# An antibody Fv against 6-carboxy-5,6,7,8-tetrahydropterin synthase

Target, 6-carboxy-5,6,7,8-tetrahydropterin synthase from Bdellovibrionales: MTKISLSRRSYFSAAHRYYNKQWTEEINKKVFGLCYSEKGHGHNYILDTFVSGPVNKDTGMIINLIDLDALLKNFVNILDHKHLNFDLPYFKTIIPTTENIAGFCFKEIKTLLKDNALSIQLEQIRLYENQDLWVDIINE

Starting Fv, numbered sequentially along each chain: VH: QVQLQQSGAELVKPGASVKLSCKASGYTFTDYDMNWVRQRPEQGLEWIGWIVPSNGNTQYNEKFKGKATLTTDTSSSTAYMQLSRLTSEDSAVYFCARSDGDSTGVYWGQGTLVTVSA VL: DIVMTQSPATLSVTPGDRVSLSCRASQSNSALVHWYQQKSHESPRLLIKYAVFLYSGIPSRFSGSGSGSDFTLSINSVEPEDVGVYYCQNETNTTVTFGAGTKLELK

Folding the sequences together gives this model.
């Protein structure tokens, strides 16, 4: 059977810095390069969220997009205009790489959908750091 | 299933120290920060500090620096808070609380009453 | 240092009333605001995450709104069991700050 997946794009801007507290400055610099800079750096992230669920026979929709958009807008506000290393407790011990930011997004969106919308499931997120670099997390 | 079981009530004299415990179960202790919160009689909640069990890092509310010391024992999944140089103003209920990642206080212990009386 | 100012200090209500509790942050970038309920002789209970997200198991009569520096907890139709103190909380990776609380009581 084919599965219908609905996707919605969201945006946020955030700054971050990569470092491992267990490593010397030399090792951090060697491994992370420019991403180790104490001043940090920022990106304009694009977040694609893929959801699935039964198509409602009366509306023809998996979910009302107004509801999904409101949830996603409120979610990305958690990250938007933040320095991830300093402003979010999640990243006090987790390095805010694109992979780990995507992990945060997947975990939190999955929970928020479960807590606030019972009939849809999170299938995938895709987090772009820029148009040429993204991370996919797929619910399997 | 997640439980935070705190140690029993303490009655102590001014100038003494007390060590409170918070035993965690139902989750991987080293995966989540532990917070401590004070509530004096008829008053609101005051954050004391947090500790990261995986590496022992702490952060304190400035008000409690020198008063509170947070430690953990990962082998027993237990968080500790030592309160030193107790005065009557330290009489309160003390809670431990665990986050669900990025929200403080999703799971709370039952609280430990500390009474400081001459 | 973010200060969380809650108002009113006490709110007297009748069951069925729609009520709103206010929380103001001293800095406009405090986006990580949570709401807690504490009933008499109990531990606090998380109601709302990130200003707007209802926590699992919390009745749908509770809702949160706001962003930036102004946040509101709303109870659509107050029930007798809603009596207690409501706290807003701000957090960063280094600090956690509670408001002084709003006491909700029956008339």
């Amino acid at each position: 059977m084919t599965k219908i997946s609905l996707s919605r794009r969201s945006y946020f801007s955030a700054a971050h810095r990569y470092y491992n507290k267990q490593w010397t400055e030399e090792i951090n610099k060697k491994v992370f390069g420019l991403c180790y800079s104490e001043k940090g750096h920022g990106h304009n992230y694009i977040l694609d969220t893929f959801v699935s669920g039964p198509v409602n026979k009366d509306t023809g929709m998996i979910i009302n997009l107004i509801d999904l958009d409101a949830l996603l807008k409120n979610f990305v506000n958690i990250l938007d205009h933040k320095h991830l290393n300093f402003d979010l407790p999640y990243f006090k011990t987790i390095i805010p790489t694109t992979e780990n930011i995507a992990g945060f997004c997947f975990k939190e969106i999955k929970t928020l959908l479960k807590d606030n919308a019972l009939s849809i499931q999170l299938e995938q997120i895709r987090l772009y750091e820029n148009q040429d670099l993204w991370v996919d997390i797929i619910n399997e | 299933q997640v439980q935070l079981q705190q140690s029993g009530a303490e009655l102590v004299k001014p100038g003494a120290s007390v060590k409170l415990s918070c035993k965690a179960s139902g989750y991987t202790f080293t995966d989540y920060d532990m917070n401590w919160v004070r509530q004096r009689p008829e008053q609101g909640l005051e954050w004391i500090g947090w500790i990261v069990p995986s590496n022992g890092n702490t952060q304190y509310n400035e008000k409690f620096k020198g008063k509170a010391t947070l430690t953990t024992d990962t082998s027993s999944s237990t968080a500790y808070m030592q309160l030193s140089r107790l005065t009557s103003e330290d009489s309160a209920v003390y809670f431990c609380a665990r986050s669900d990642g990025d929200s403080t206080g999703v799971y709370w212990g039952q609280g430990t009453l500390v009474t400081v009386s001459a | 240092d973010i200060v969380m100012t809650q108002s009113p200090a006490t709110l007297s209500v009748t069951p069925g009333d729609r009520v709103s509790l206010s929380c103001r942050a001293s800095q406009s970038n405090s986006a990580l605001v949570h709401w807690y309920q504490q009933k008499s002789h109990e531990s606090p209970r998380l109601l709302i995450k990130y200003a707007v997200f209802l926590y699992s198991g919390i009745p749908s009569r509770f809702s949160g709104s706001g962003s930036g520096s102004d946040f509101t907890l709303s109870i659509n139709s107050v029930e007798p069991e809603d009596v207690g103190v409501y706290y807003c909380q701000n957090e960063t990776n280094t600090t956690v700050t509670f408001g002084a609380g709003t006491k909700l009581e029956l008339k």

Every structure and binding effect described here was predicted by computation, not measured.

## CDR-L2 and the target's helical face

Our model suggested that VL p.Phe53Ile with VL p.Ser56Asp hindered recognition of the target. In CDR-L2, VL Phe53 had rested against the helical target residues Asn74, Phe75 and Leu112, while VL Ser56 grazed target Asp115. The variant could not be placed reliably. Losing the ring or adding an acid near Asp115 may have been responsible, and the starting design remained the incumbent.

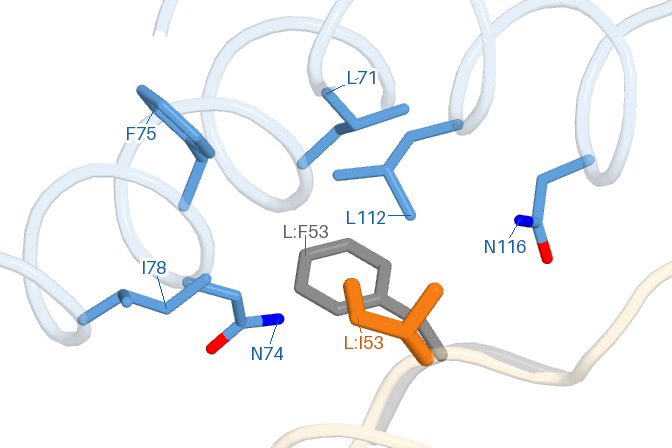
VL p.Phe53Ile overlaid on the earlier pose near target Asn74, Phe75 and Leu112, with the old side chain gray, the new one orange and target residues blue. These views use one predicted model apiece and draw its polar contacts as dashes; the description keeps to bonds found in a majority of the models.

Consider VL p.Leu54Arg with VL p.Asn93Ala. The pair was predicted to help binding greatly, and it became the incumbent. VL Arg54 brushed target Asp115, as leucine had, and also Asn116. In CDR-L3, VL Ala93 gave up asparagine's hydrogen bond to the target Asn85 backbone but kept the backbone-to-backbone bond with Phe86 and the packing on Phe86 and Lys92. Elsewhere, VH Ser103 settled against target Pro89 and VH Val52 loosened from Thr93. A positive charge near Asp115 may have helped, but these contacts did not explain so large a gain.

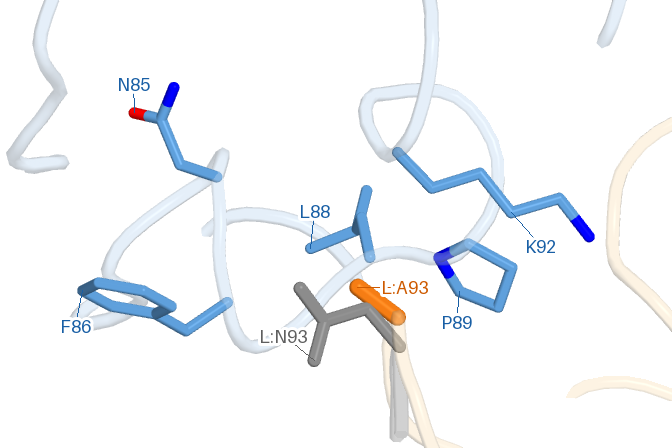
VL p.Asn93Ala beside target Asn85, Phe86 and Lys92.

A variant with VH p.Val52Ala, VH p.Asn57Ala, VL p.Tyr50Val and VL p.Phe53Thr was built from the incumbent. It was much the weaker predicted binder, with no dependable pose. The two CDR-H2 residues had only skimmed the target, but VL Tyr50 had covered target Ile78, and VL Phe53 had by now reached Leu71 as well. Stripping both rings from this largely hydrophobic surface was the likeliest cause.

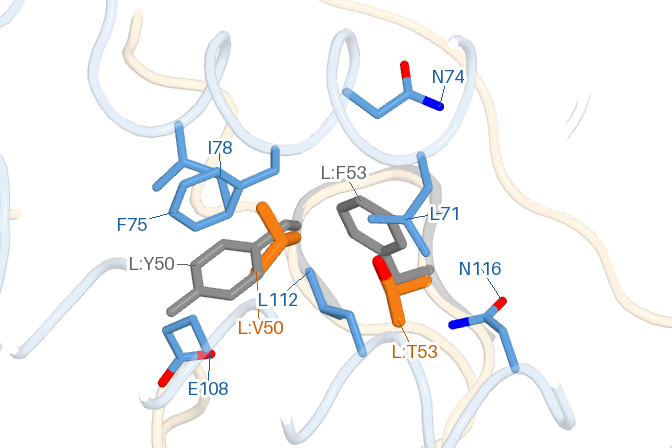
VL p.Phe53Thr and VL p.Tyr50Val overlaid on the earlier pose near target Phe75, Ile78 and Leu112.

In silico, VL p.Leu32Phe, VL p.Tyr50Ala, VL p.Phe53Ile and VL p.Ser56Thr together lowered affinity sharply. The same two rings were gone, and the binding position became uncertain. VL Leu32 had fitted against target Leu88 and Pro89, and VL Ser56 against Asp115, so larger side chains there may have added strain. An aromatic in CDR-L1 evidently did not rescue the combination.

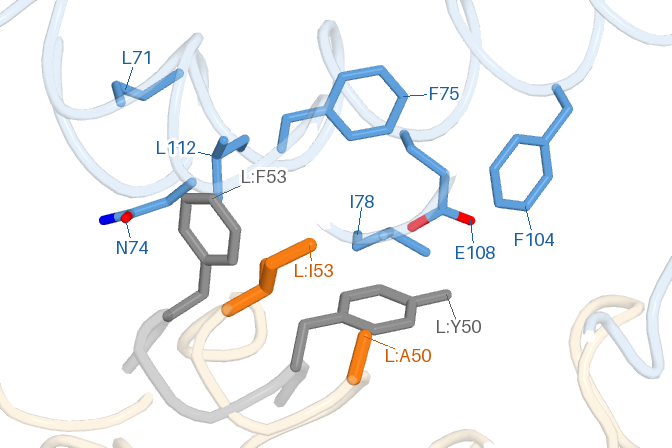
VL p.Phe53Ile and VL p.Tyr50Ala near target Phe75, Ile78 and Leu112.

We tried VH p.Gly101Ala, VL p.Ser30Pro, VL p.Phe53Gln and VL p.Ala93Ile; binding dropped steeply, per the model. No convincing complex emerged. Glutamine put a polar group where VL Phe53 had met hydrophobic residues, and isoleucine may have crowded the backbone bond from VL position 93 to target Phe86. VH Gly101 had merely grazed target Tyr90, and VL Ser30 had no lasting contact, though proline could have reshaped its loop.

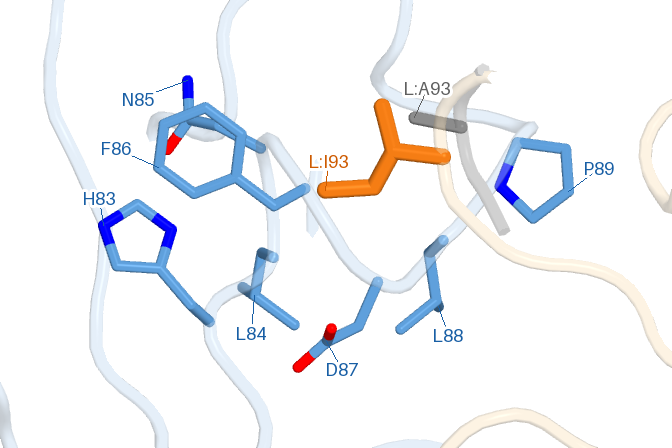
VL p.Ala93Ile overlaid on the earlier pose near target Asn85, Phe86 and Asp87.

## CDR-H3 and the target loop around Pro89

Our model suggested that VH p.Gly101Ile with VL p.Thr92Phe severely hindered recognition. VH Gly101 had lain at the edge of target Tyr90, and VL Thr92 had lightly touched Phe86, Asp87 and Pro89. Both replacements added hydrophobic bulk, yet the pose became unreliable. Light contact need not mean there is room to fill, although which site objected was unclear.

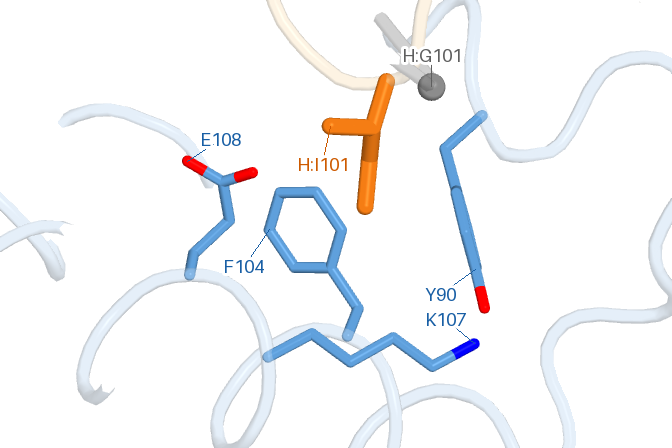
VH p.Gly101Ile near target Tyr90, Phe104 and Lys107.

Consider VH p.Asp100Trp with VH p.Ser103Phe. These were predicted to hurt binding badly and left no well-defined pose. VH Asp100 had made a backbone hydrogen bond to target Lys107, and VH Ser103 had nestled against Pro89. Two large rings may have distorted this short CDR-H3, and losing the acid near a lysine could have added to the cost.

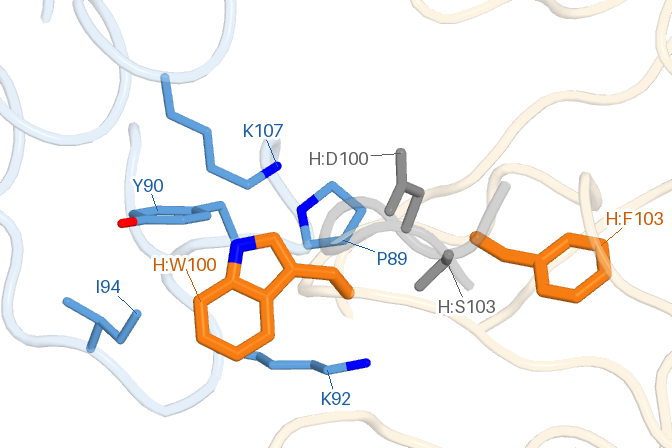
VH p.Asp100Trp and VH p.Ser103Phe overlaid on the earlier pose near target Pro89, Tyr90 and Lys107.

A variant with VH p.Asp100Tyr and VL p.Phe53Asn was built from the incumbent. It was by far the weaker binder in the prediction and could not be positioned with confidence. Tyrosine displaced the acid beside target Lys107, while the small, polar asparagine seemed a poor cover for Leu71, Phe75 and Leu112. The loss of VL Phe53 was again suspect, though it was not isolated.

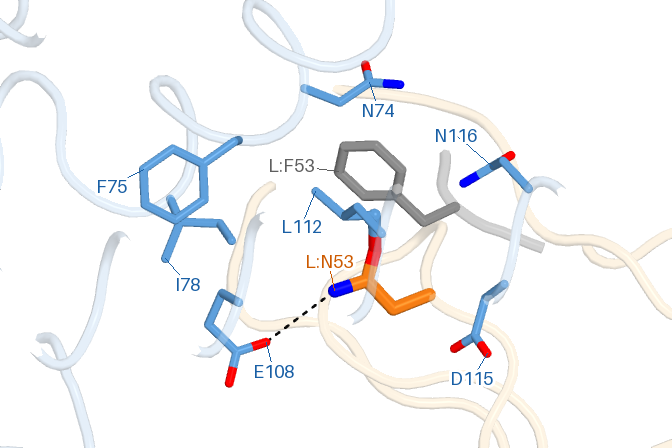
VL p.Phe53Asn near target Asn74, Phe75 and Leu112.

In silico, VH p.Asn57Phe, VH p.Ser103Ala, VL p.Tyr50Asp and VL p.Tyr55Arg greatly lowered affinity. The pose was again unresolved. VH Asn57 had skimmed target Lys21 and Thr93, VL Tyr55 had skimmed Asp115, and VH Ser103 had leaned on Pro89. The clearest chemical mismatch was VL Asp50, which exchanged a ring on target Ile78 for a negative charge close to Glu108.

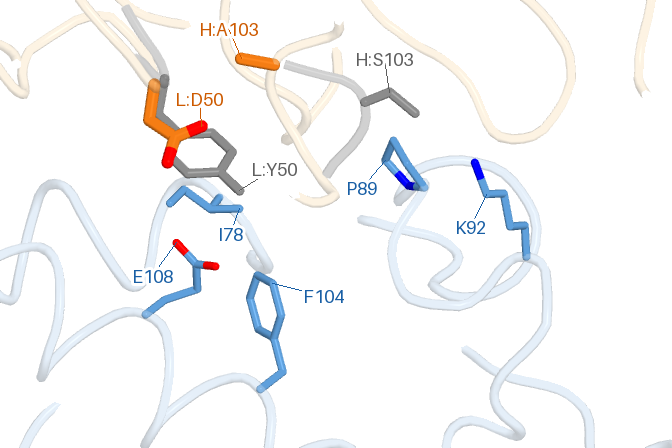
VL p.Tyr50Asp and VH p.Ser103Ala overlaid on the earlier pose near target Ile78, Pro89 and Glu108.

We tried VH p.Asp33Ser, VH p.Asp100Tyr, VH p.Asp102Ser and VL p.Leu32Tyr; modelled binding dropped. VL Tyr32 kept leucine's contacts, extended to target Ile78, Lys82 and Asp87, and hydrogen-bonded to the Ile78 backbone. VH Ser102 removed a like charge near target Glu108 and packed on Pro89 and Tyr90. However, VH Ser33 reduced the salt bridge with target Lys92 to a hydrogen bond, VH Tyr100 lost the bond to Lys107, and VH Ser103 left Pro89. These losses may have outweighed the new packing.

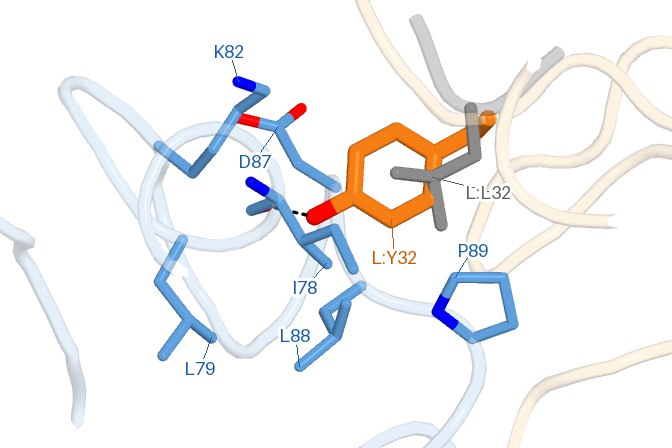
VL p.Leu32Tyr among target Ile78, Lys82, Asp87, Leu88 and Pro89.

Our model suggested that VH p.Gly101Asn with VL p.Tyr50Gly strongly hindered recognition. The variant had no trustworthy pose, and the incumbent stood. VH position 101 had offered only a slight touch on target Tyr90, whereas glycine at VL position 50 removed the whole side chain covering Ile78, which seemed the more probable cause.

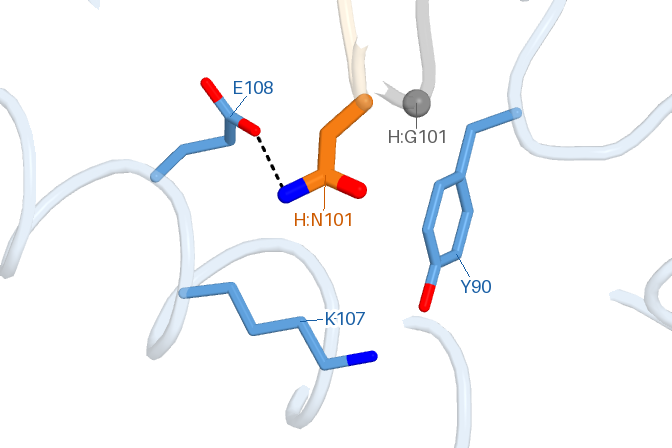
VH p.Gly101Asn near target Tyr90, Lys107 and Glu108.

## Around target Glu108, Asp87 and Lys92

Consider VH p.Asn57Leu with VH p.Asp102Thr. They were predicted to help binding, and both passed into a new incumbent. VH Asp102 had held a negative charge close to target Glu108. Threonine instead hydrogen-bonded to that glutamate and packed against it and Phe104, although VH Ser103 lost its hold on Pro89. VH Leu57 only brushed target Lys21 and Thr93, as asparagine had. Turning repulsion into a hydrogen bond was therefore the most plausible source of the gain.

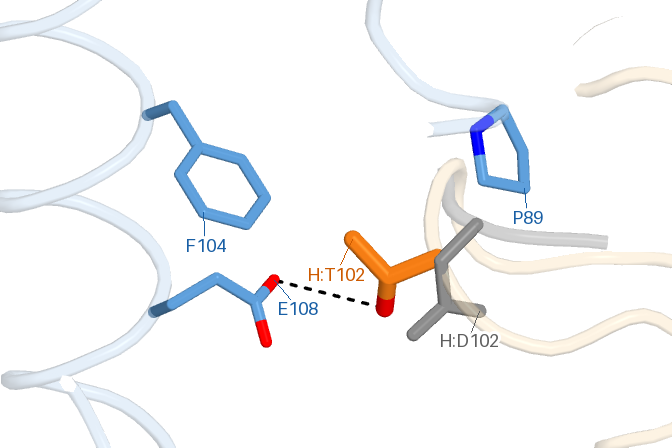
VH p.Asp102Thr beside target Pro89, Phe104 and Glu108.

A variant with VH p.Val52Ile, VH p.Gly101Glu, VL p.Ala31Lys and VL p.Thr94Tyr was built from that incumbent. It was the stronger predicted binder, and all four replacements were kept. Two previously idle positions engaged: VL Lys31 formed a salt bridge with target Asp87, and VL Tyr94 packed on Phe86 while hydrogen-bonding to Lys21. The longer VH Ile52 turned a slight touch on target Thr93 into packing on Lys92 and Thr93, and VL Thr92 closed onto Asp87. VH Glu101 only grazed target Tyr90 and Lys107, but showed that glycine was not essential there. The credit could not be divided.

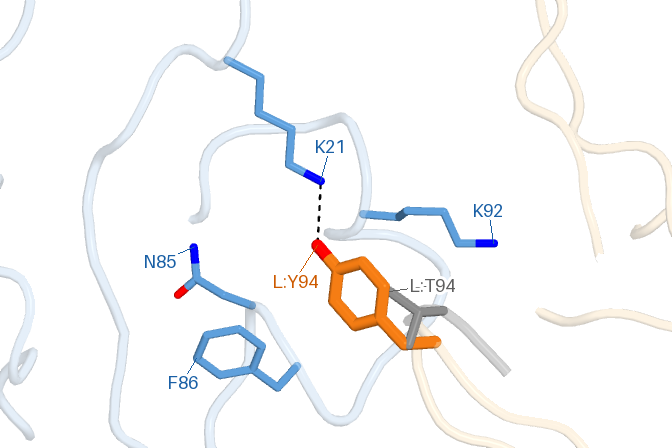
VL p.Thr94Tyr near target Lys21, Phe86 and Lys92.

In silico, VH p.Ser103Asn with VL p.Asn29Val lowered affinity considerably. Neither original residue had a steady target contact, and afterwards only VL Val29 faintly touched target Lys82. Yet VL Lys31 abandoned its salt bridge with target Asp87 for packing on Asn77, and VL Leu32 lost Pro89, though VL Phe53 regained Leu71. This suggested an indirect effect, perhaps a shift of CDR-L1.

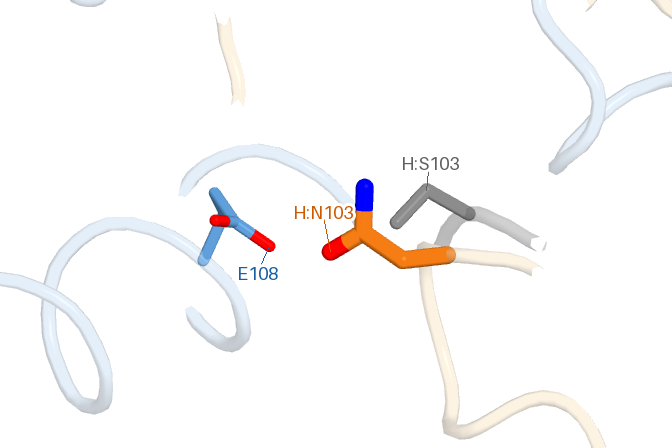
VH p.Ser103Asn near target Glu108.

We tried VH p.Ser99Asp with VH p.Asp100Ser; binding held about steady, per the model, so the incumbent stayed. Moving the acid one place along CDR-H3 created a salt bridge with target Lys92, while VH position 100 had no stable contact before or after. That lysine already had VH Asp33 as a partner, so a second may have added little.

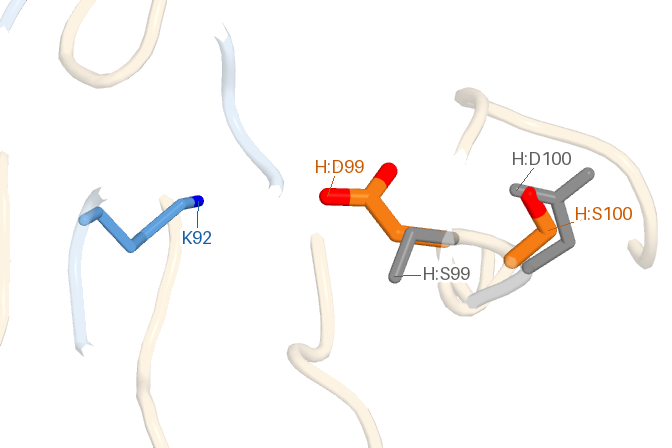
VH p.Ser99Asp and VH p.Asp100Ser near target Lys92.

Our model suggested that VH p.Ile52Gln with VL p.Tyr50His greatly hindered recognition. VH Gln52 gained a hydrogen bond to target Thr93 but no longer packed on Lys92. VL His50 kept target Ile78 but lost tyrosine's contact with Glu108. Packing also slipped between VH Asp33 and target Lys92, VH Thr102 and Tyr90, and VL Lys31 and Asp87. New contacts from VH Glu101 to target Tyr90 and from VL Tyr94 to the Lys92 backbone apparently could not compensate.

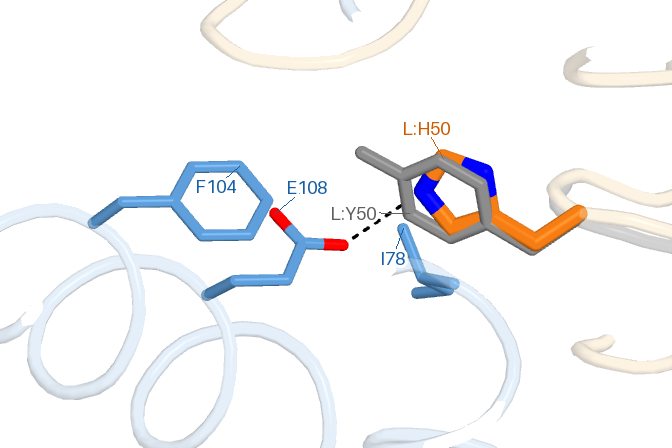
VL p.Tyr50His near target Ile78, Phe104 and Glu108.

## The whole interface

The best design carried VH p.Val52Ile, p.Asn57Leu, p.Gly101Glu and p.Asp102Thr, with VL p.Ala31Lys, p.Leu54Arg, p.Asn93Ala and p.Thr94Tyr. It was predicted to bind far better than the starting Fv, in a confidently modelled pose.

Final sequence: VH: QVQLQQSGAELVKPGASVKLSCKASGYTFTDYDMNWVRQRPEQGLEWIGWIIPSNGLTQYNEKFKGKATLTTDTSSSTAYMQLSRLTSEDSAVYFCARSDETSTGVYWGQGTLVTVSA VL: DIVMTQSPATLSVTPGDRVSLSCRASQSNSKLVHWYQQKSHESPRLLIKYAVFRYSGIPSRFSGSGSGSDFTLSINSVEPEDVGVYYCQNETAYTVTFGAGTKLELK

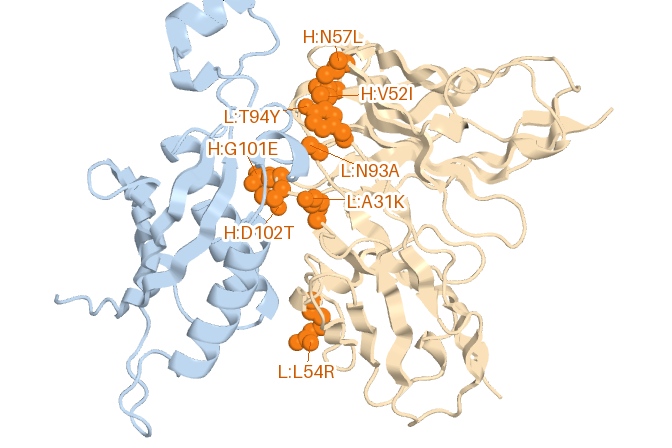
The final complex, with the target pale blue, the binder pale orange and side chains that differ from the start as orange spheres.

The predictions favored large aromatics on the target's helical face: VL Tyr50 over Ile78, and VL Phe53 over Asn74, Phe75 and Leu112. Every variant that replaced either fared worse, though always alongside other replacements. Near target Glu108, they favored neutral, hydrogen-bonding VH Thr102 over an acid, with framework VL Lys49 supplying a salt bridge.

Along the target stretch from Phe86 to Thr93, they favored a small VL Ala93 with its backbone bonded to Phe86, an aromatic VL Tyr94 beside it, positive VL Lys31 at Asp87 and aliphatic VL Leu32 on Leu88 and Pro89. Target Lys92 was best served by an acid, VH Asp33, and hydrophobic packing from VH Trp50 and Ile52.

The predictions argued against shrinking the CDR-L2 rings, loading CDR-H3 with bulky hydrophobic residues, and trading established packing or salt bridges for new hydrogen bonds. They also counseled care at VL Asn29 and VH Ser103, where residues with no steady target contact may have held the binding loops in shape.